# Antibody substitutions around a loop leucine of a Curtobacterium metalloprotease

A leucine in a glycine-rich loop was the most distinctive residue of this site on a Curtobacterium metalloprotease, reaching between the heavy and light chains of an antibody Fv. Every structure and effect described here came from computer prediction rather than measurement.

Target sequence: MHIVVRRSGGLAGTSRGWRVDTESRDDPDAWYDLVGALPREEPVRRRRVVPDDFTWTVTVARTTVTIPGSQLDGPWAALVRRVRDEGDPD

Starting Fv: VH: EVQLVQSGAEVKKPGESLKISCKGSGYTVTQNSIGWVRQMPGKGLEWMGLINIDNSHTEYSPSFQGQVTISADKSITTAYLQWSSLKASDTAMYYCARSPDIDGEYNISWGQGTLVTVSS VL: DIVMTQTPLSSPVTLGQPASISCRSSQSLVNKLGENDLSWLQQRPGQPPRLLIYEASNRASGVPDRFSGSGAGTDFTLKISRVEAEDVGVYYCMQDLSNPVTFGGGTKVEIK

In silico complex, binder last:
């Protein structure tokens, strides 16, 4: 499956992205475990309380989720971090 | 390569309106947002806000909210910075900026600047 | 707003000698991925700003390796190992962790 992660915000709406094709990786089962740990509920957008204004988008196969940086935690943060660390620039 | 070309220098009087422009080219655009930065004479840099040209989503620095209008024309890849009534304190160099998303590399492209002079 | 404090205000340097610029932020610049959202810009006389360093220590494309960034959290440093005539200008630190984006007051590097 394809996973795409993108972070945007800052001076000029800067956008940086990373992607991985889990089927081209040495351990695809570890990737499926990360995806399987994602919450089944859609992330709830909160009114801004924390000054982190950057926005993350995470696409898993055909599903895209938008996560404010202040709410990026738990299984979503774990997936995002691994895609950034091991994925290719998008 | 992404290039940003700004409109020419302006000399205005207090109370006049003004709209300056920033036109982008090199248009392989995975992100189409333009930021605006002010530099008062002899001073440092101040972020004013940004606009996503594709959907007109706009963000303002709290210091500039209600003081200027940021807008765009998607058809010509142009962002605008606009005052309805200029003040002498609006005298500054205004830069637009963009972060091209080429091969995932982070960088910032800047316009050449538009000098706005507001004096009696 | 995150306040960015730069020192020194002016750094006169002999050609070929090192220069060091400090930047301190009023709060941590570490984002949710453990990255420092701190950049360094160079503004040569009469020119727009230019990105030198992003994420505290990464050189932007086309930036000579005599420029290096270091630090984390609230305390950051830009170093020029051997100052050249083309390095004259004003240097700014910038945070883009949160709105509004804020800059240090600038450090003027000049040849003495």
């Amino acid at each position: 499956m394809h996973i795409v992660v993108r972070r945007s915000g800052g001076l000029a709406g800067t956008s940086r992205g990373w992607r991985v094709d889990t089927e081209s990786r040495d351990d695809p089962d570890a990737w499926y475990d990360l995806v399987g740990a994602l919450p089944r509920e859609e992330p709830v957008r909160r009114r801004r309380v924390v000054p982190d204004d950057f926005t993350w988008t995470v696409t898993v196969a055909r599903t895209t989720v938008t996560i404010p940086g202040s709410q990026l935690d738990g299984p979503w943060a774990a997936l995002v971090r691994r895609v950034r660390d091991e994925g290719d620039p998008d | 390569e992404v290039q940003l070309v700004q409109s020419g220098a302006e000399v205005k009087k207090p109370g006049e309106s003004l709209k300056i422009s920033c036109k982008g080219s090199g248009y392989t655009v995975t992100q189409n947002s333009i930021g605006w930065v002010r530099q008062m004479p002899g001073k440092g840099l101040e972020w004013m806000g940004l606009i996503n040209i594709d959907n007109s989503h706009t963000e303002y620095s709290p210091s500039f909210q209600g003081q200027v209008t940021i807008s765009a024309d998607k058809s010509i890849t142009t962002a605008y910075l606009q005052w309805s009534s200029l003040k002498a304190s609006d005298t500054a160099m205004y830069y637009c900026a963009r972060s091209p998303d080429i091969d995932g590399e982070y960088n910032i492209s800047w316009g050449q600047g538009t000098l706005v002079t507001v004096s009696s | 707003d995150i306040v960015m404090t730069q020192t020194p205000l002016s750094s006169p340097v002999t050609l070929g000698q090192p220069a060091s610029i400090s930047c301190r932020s009023s709060q941590s610049l570490v984002n949710k991925l453990g990255e420092n959202d701190l950049s360094w810009l160079q503004q040569r006389p009469g020119q727009p700003p230019r990105l030198l360093i992003y994420e505290a220590s990464n050189r932007a494309s086309g930036v000579p390796d005599r420029f290096s960034g270091s630090g984390a959290g609230t305390d950051f440093t830009l170093k020029i190992s051997r100052v050249e005539a083309e390095d004259v200008g004003v240097y700014y630190c910038m945070q883009d962790l949160s709105n509004p984006v804020t800059f240090g007051g600038g450090t003027k590097v000049e040849i003495k």

Numbering is sequential along each chain, and binder residues are labelled heavy or light. At the start, that leucine, target L11, lay against heavy W47, I108 and W110 and light M94 and V101. Acidic binder residues paired with target R6, R7, R16 and R84.

## Trial 1: light D96→E

Light D96→E probably made a better binder, according to the prediction. In CDR-L3, the aspartate had rested against target G10 and F54. Glutamate kept both contacts and added a hydrogen bond to the target L11 backbone, plausibly through its extra reach. Elsewhere, heavy G104 gained a backbone hydrogen bond to target R16, while heavy I108 lost contact with target L11. This became the running best.

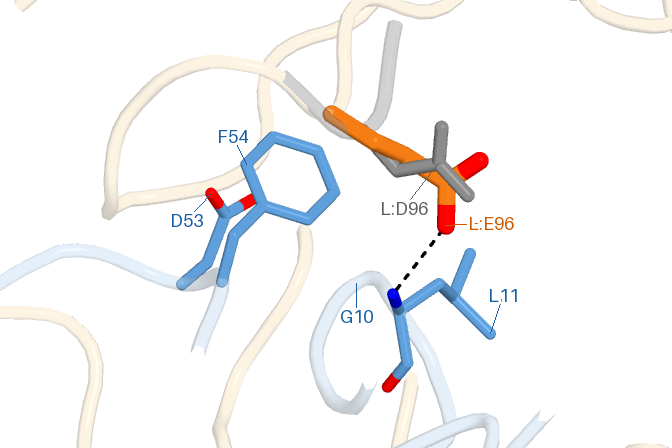
Light D96→E, with the old side chain in gray, the new one in orange, and target G10, L11, D53 and F54 in blue. Only one of the repeated predictions is pictured each time, with dashes for its possible hydrogen bonds; some don't hold up in repeat predictions, and the text doesn't count them.

## Trial 2: light S98→Y

With light S98→Y, predicted binding stayed about the same. This CDR-L3 serine had only grazed target D53, and tyrosine found no lasting partner for its ring. Light L33 gained contact with target V80, and light V101 lost contact with target G10. Serine was retained.

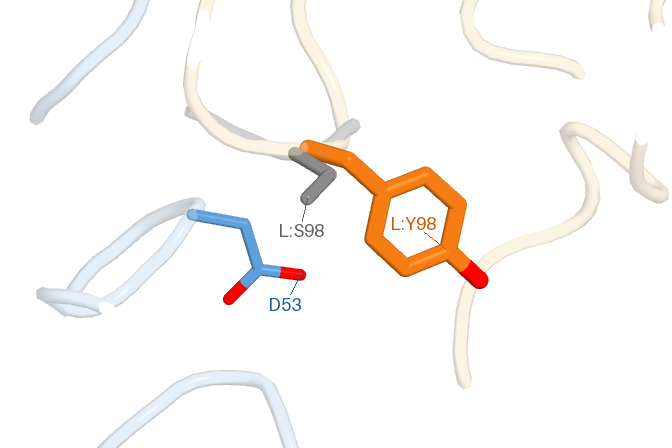
Light S98→Y beside target D53.

## Trial 3: heavy G104→E

For the heavy G104→E variant, the computed strength of binding shrank. The CDR-H3 glycine had hydrogen-bonded through its backbone to target R16, whereas glutamate made no consistent contact, although light E35 gained a salt bridge to target R7. Glycine may have allowed a backbone shape that glutamate could not easily adopt, and it stayed in the running best.

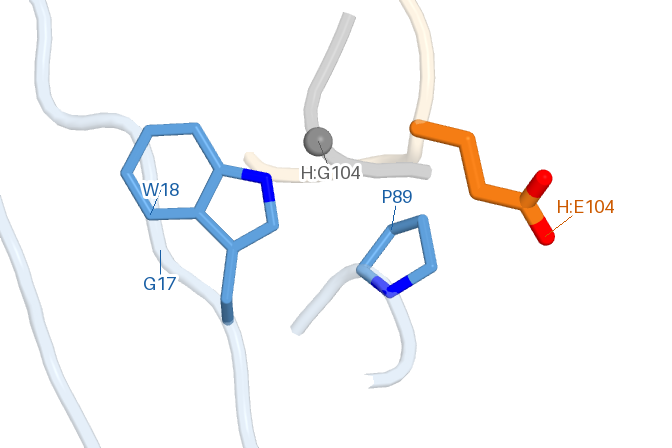
Heavy G104→E with target G17, W18 and P89.

## Trial 4: heavy R98→P

Heavy R98→P was predicted to be strongly unfavorable and was dropped. The arginine, at the base of CDR-H3, had only brushed target A12, and the variant could not be placed reliably on the target. Proline restricts the backbone and removes its amide hydrogen, so it may have distorted the loop.

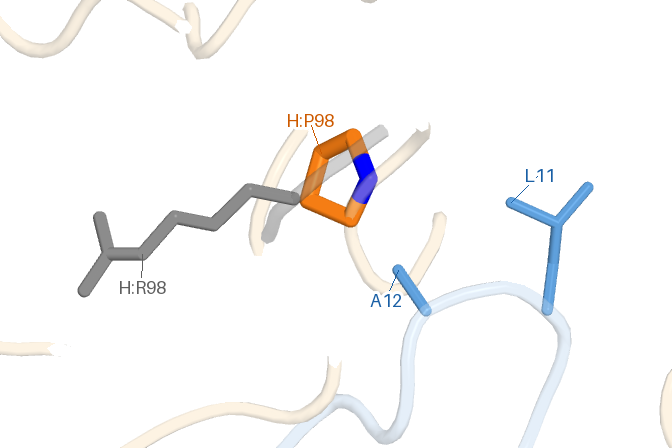
Heavy R98→P, laid onto the earlier design's pose, near target L11 and A12.

## Trial 5: light E55→W

Relative to the running best, light E55→W made the modelled interaction weaker. The CDR-L2 glutamate had formed salt bridges with target R16 and R84, while tryptophan lay against target W18 and R84. Light K32 and L33 gained contacts with target S70 and V80, respectively, but the added packing apparently could not replace the charge pairing. Glutamate was kept.

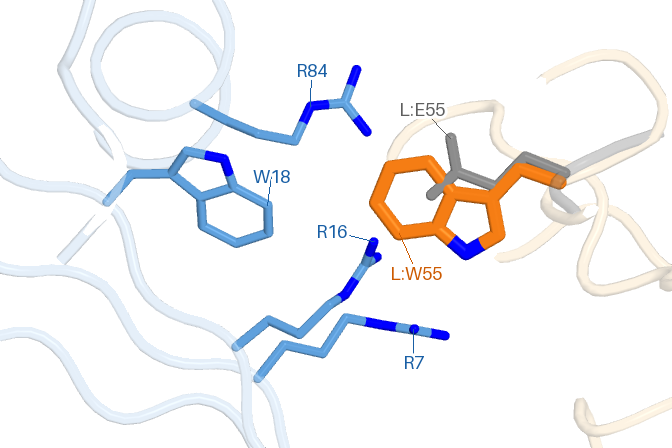
Light E55→W among target R7, R16, W18 and R84.

## Trial 6: heavy S33→K

Heavy S33→K was probably a neutral change for predicted binding. Both residues touched target G13 from CDR-H1. The flexible lysine seemed to fit without finding a partner for its charge, and the running best was unchanged.

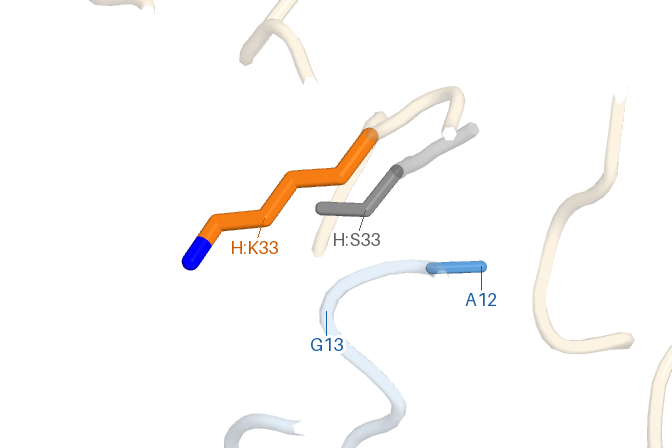
Heavy S33→K beside target A12 and G13.

## Trial 7: light L33→Y

With light L33→Y, expected binding went down sharply. The CDR-L1 leucine had nestled against target W56 and L72, its backbone hydrogen-bonded to target R81. The variant gave no dependable binding geometry, so the cause was uncertain, though tyrosine's hydroxyl may have fitted poorly in this largely hydrophobic patch. Leucine stayed.

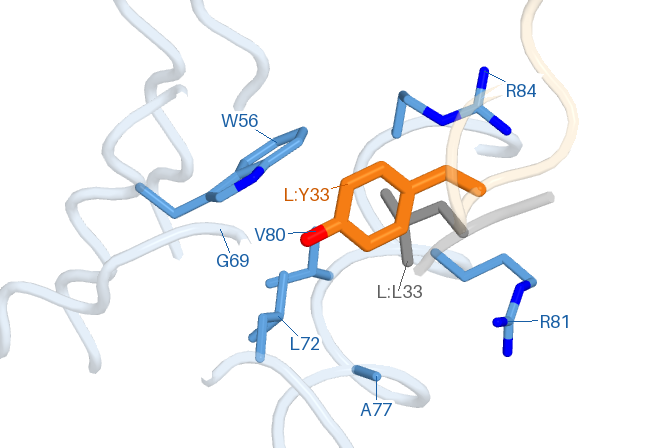
Light L33→Y with target W56, L72, A77, V80, R81 and R84.

## Trial 8: heavy G35→M

For the heavy G35→M variant, predicted binding strength fell steeply. This CDR-H1 glycine had been just within reach of target L11 and A12, and with methionine the complex could not be modelled with confidence. The side chain may have filled space that the target loop needed. Glycine was retained.

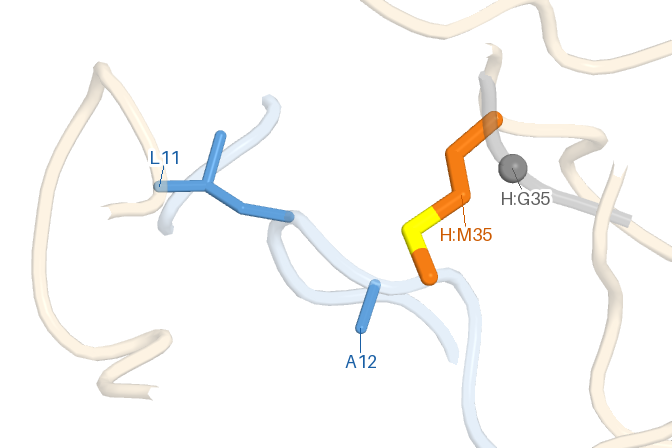
Heavy G35→M near target L11 and A12.

## Trial 9: light D37→F

Light D37→F was computed to be favorable. In CDR-L1, it exchanged a salt bridge to target R7 for ring contacts with target R7 and F54. Light E35 and E55 both gained salt bridges to that arginine, and light N99 settled against target D53. The ring likely added useful packing while nearby acids took over the charge pairing. This became the running best, with light E96 carried along.

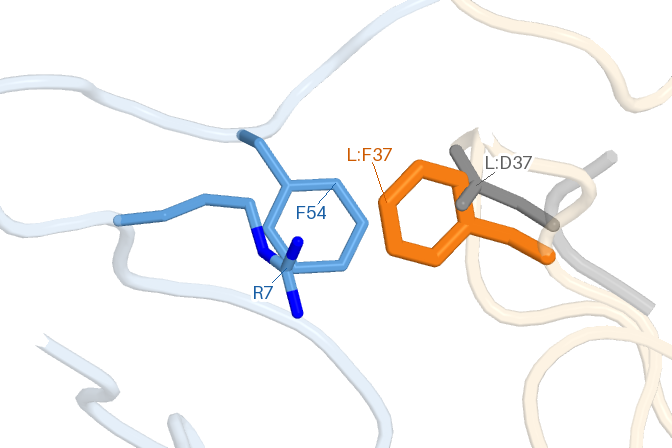
Light D37→F with target R7 and F54.

## Trial 10: light E35→D

Compared with the running best, light E35→D made the predicted interaction stronger. The CDR-L1 glutamate had formed salt bridges with target R7 and R84 and lain along the latter. Aspartate kept only the bridge to target R84, while light L97 gained contact with target F54. The shorter acid may have let the light chain settle differently, but the contacts did not clearly explain the gain. The substitution was carried forward.

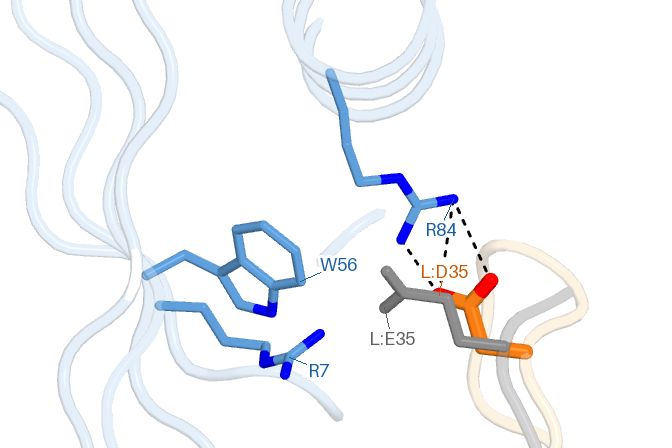
Light E35→D with target R7, W56 and R84.

## Trial 11: light L33→F

Light L33→F was probably neutral, as modelled, and was not adopted. Both side chains touched target W56, L72, A77 and R81, with phenylalanine trading target R84 for V80. Light V101 gained contacts with target G10 and L11, and heavy Y106 lost target R16. Light K32 gained a hydrogen bond to the target L72 backbone but lost its contact with target V50 and its salt bridge to target D73. Tolerance of this ring pointed to the hydroxyl as tyrosine's problem.

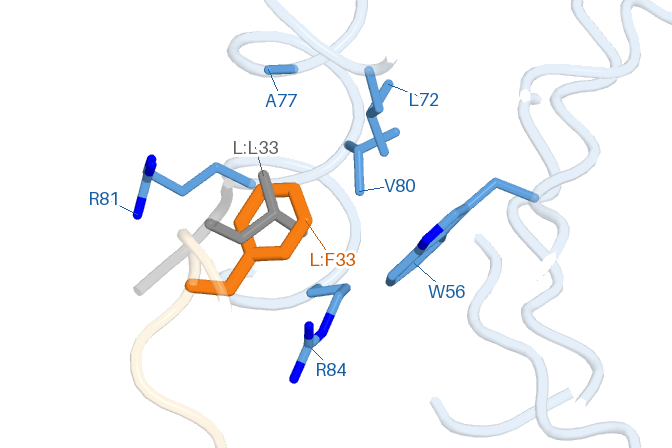
Light L33→F among target W56, L72, A77, V80, R81 and R84.

## Trial 12: heavy S99→Y

With heavy S99→Y, computed binding dropped far below the running best. The CDR-H3 serine had sat against target T14 and hydrogen-bonded to it, while the variant had no trustworthy placement. Tyrosine carries its hydroxyl much farther out and was probably too bulky for this close approach. Serine stayed.

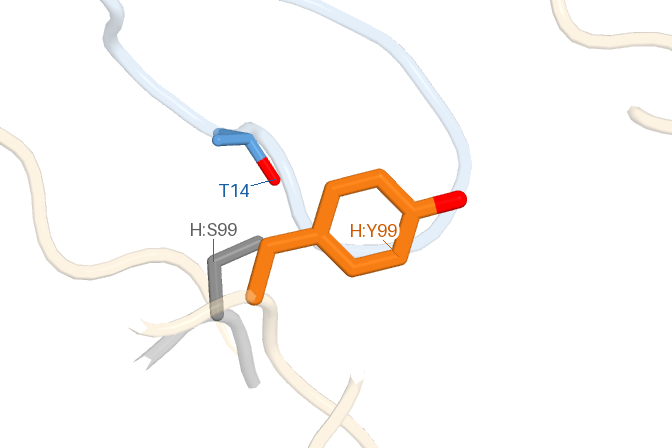
Heavy S99→Y, laid onto the earlier design's pose, beside target T14.

## Trial 13: light M94→I

For the light M94→I variant, the expected strength of binding persisted. Methionine in CDR-L3 had leaned on target L11, which isoleucine scarcely reached. Light V101 gained contact with the same leucine, perhaps compensating. The running best kept methionine.

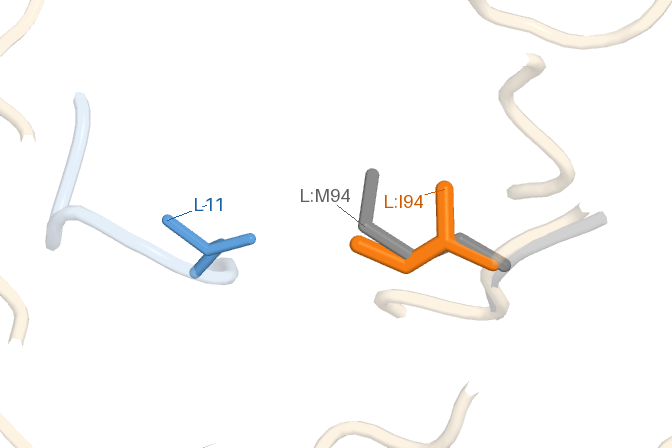
Light M94→I beside target L11.

## Trial 14: light L97→R

Light L97→R was highly unfavorable in the prediction. The CDR-L3 leucine had contacted target D52 and F54 and shared a backbone-to-backbone hydrogen bond with target D53. Arginine only skimmed target P51, D52 and D53, and light K32 lost contact with target V50 and L72. Despite the nearby acids, no salt bridge appeared, suggesting that nonpolar fit and backbone pairing mattered more here. Leucine was retained.

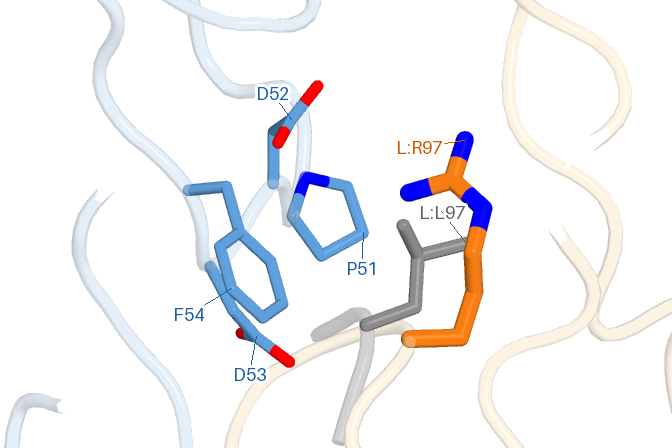
Light L97→R with target P51, D52, D53 and F54.

## Trial 15: heavy L50→M

Relative to the running best, heavy L50→M made the modelled interaction neither stronger nor weaker. The CDR-H2 leucine had made only marginal contact with target G10 through G13. Methionine rested more firmly on target G13, apparently adding little, and was not carried forward.

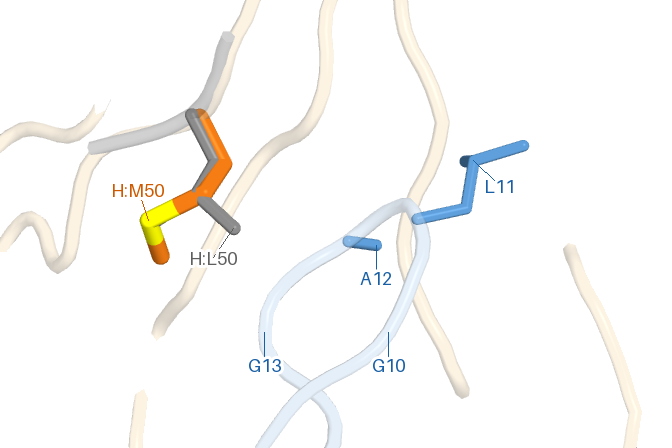
Heavy L50→M near target G10, L11, A12 and G13.

## Trial 16: heavy S33→I

Heavy S33→I probably made a worse binder, by the prediction. Isoleucine kept the contact with target G13 and added target A12, while light V101 gained target G10 and L11. However, hydrogen bonds from heavy Q31 to the target S15 backbone and from heavy S99 to target T14 disappeared. Since the longer lysine had been tolerated, branching near the backbone was a likelier cause than size. Serine stayed.

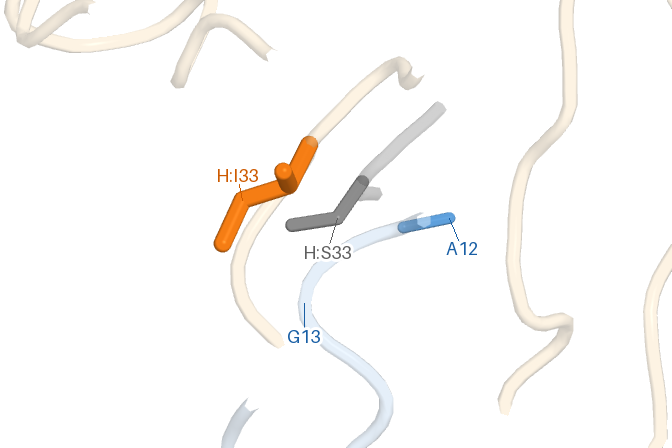
Heavy S33→I beside target A12 and G13.

## Light D96→E, D37→F and E35→D together

The overall best design emerged from trial 10 and carried these three substitutions. It was predicted to bind far better than the start, with moderate confidence in its modelled interface.

Final Fv: VH: EVQLVQSGAEVKKPGESLKISCKGSGYTVTQNSIGWVRQMPGKGLEWMGLINIDNSHTEYSPSFQGQVTISADKSITTAYLQWSSLKASDTAMYYCARSPDIDGEYNISWGQGTLVTVSS VL: DIVMTQTPLSSPVTLGQPASISCRSSQSLVNKLGDNFLSWLQQRPGQPPRLLIYEASNRASGVPDRFSGSGAGTDFTLKISRVEAEDVGVYYCMQELSNPVTFGGGTKVEIK

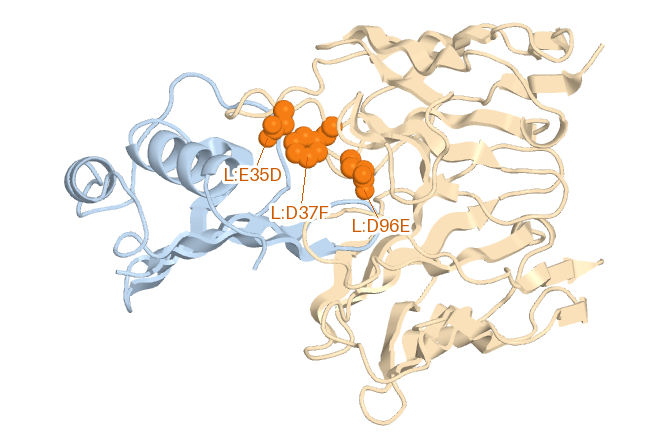
The whole final complex, with the target in pale blue, the binder in pale orange, and light D35, F37 and E96 as orange spheres.

The predictions favored a roomy hydrophobic pocket for target L11, lined by heavy V37 and W47 and light M94 and F103, with heavy W47 and light E96 hydrogen-bonding to the leucine's backbone. They also favored nonpolar side chains at light 37 and 97 against target F54, and leucine or phenylalanine at light 33 beside target W56. Target R7, R16 and R84 were best matched by acids, with glutamate at light 55 and the shorter aspartate at light 35. Along the target strand, the preferred designs kept the hydrogen bonds from heavy Q31 and S99.

The predictions argued most strongly against bulk at heavy 35 or 99, proline at heavy 98, tyrosine at light 33 and arginine at light 97. They also disfavored isoleucine at heavy 33, tryptophan at light 55 and glutamate in place of heavy G104.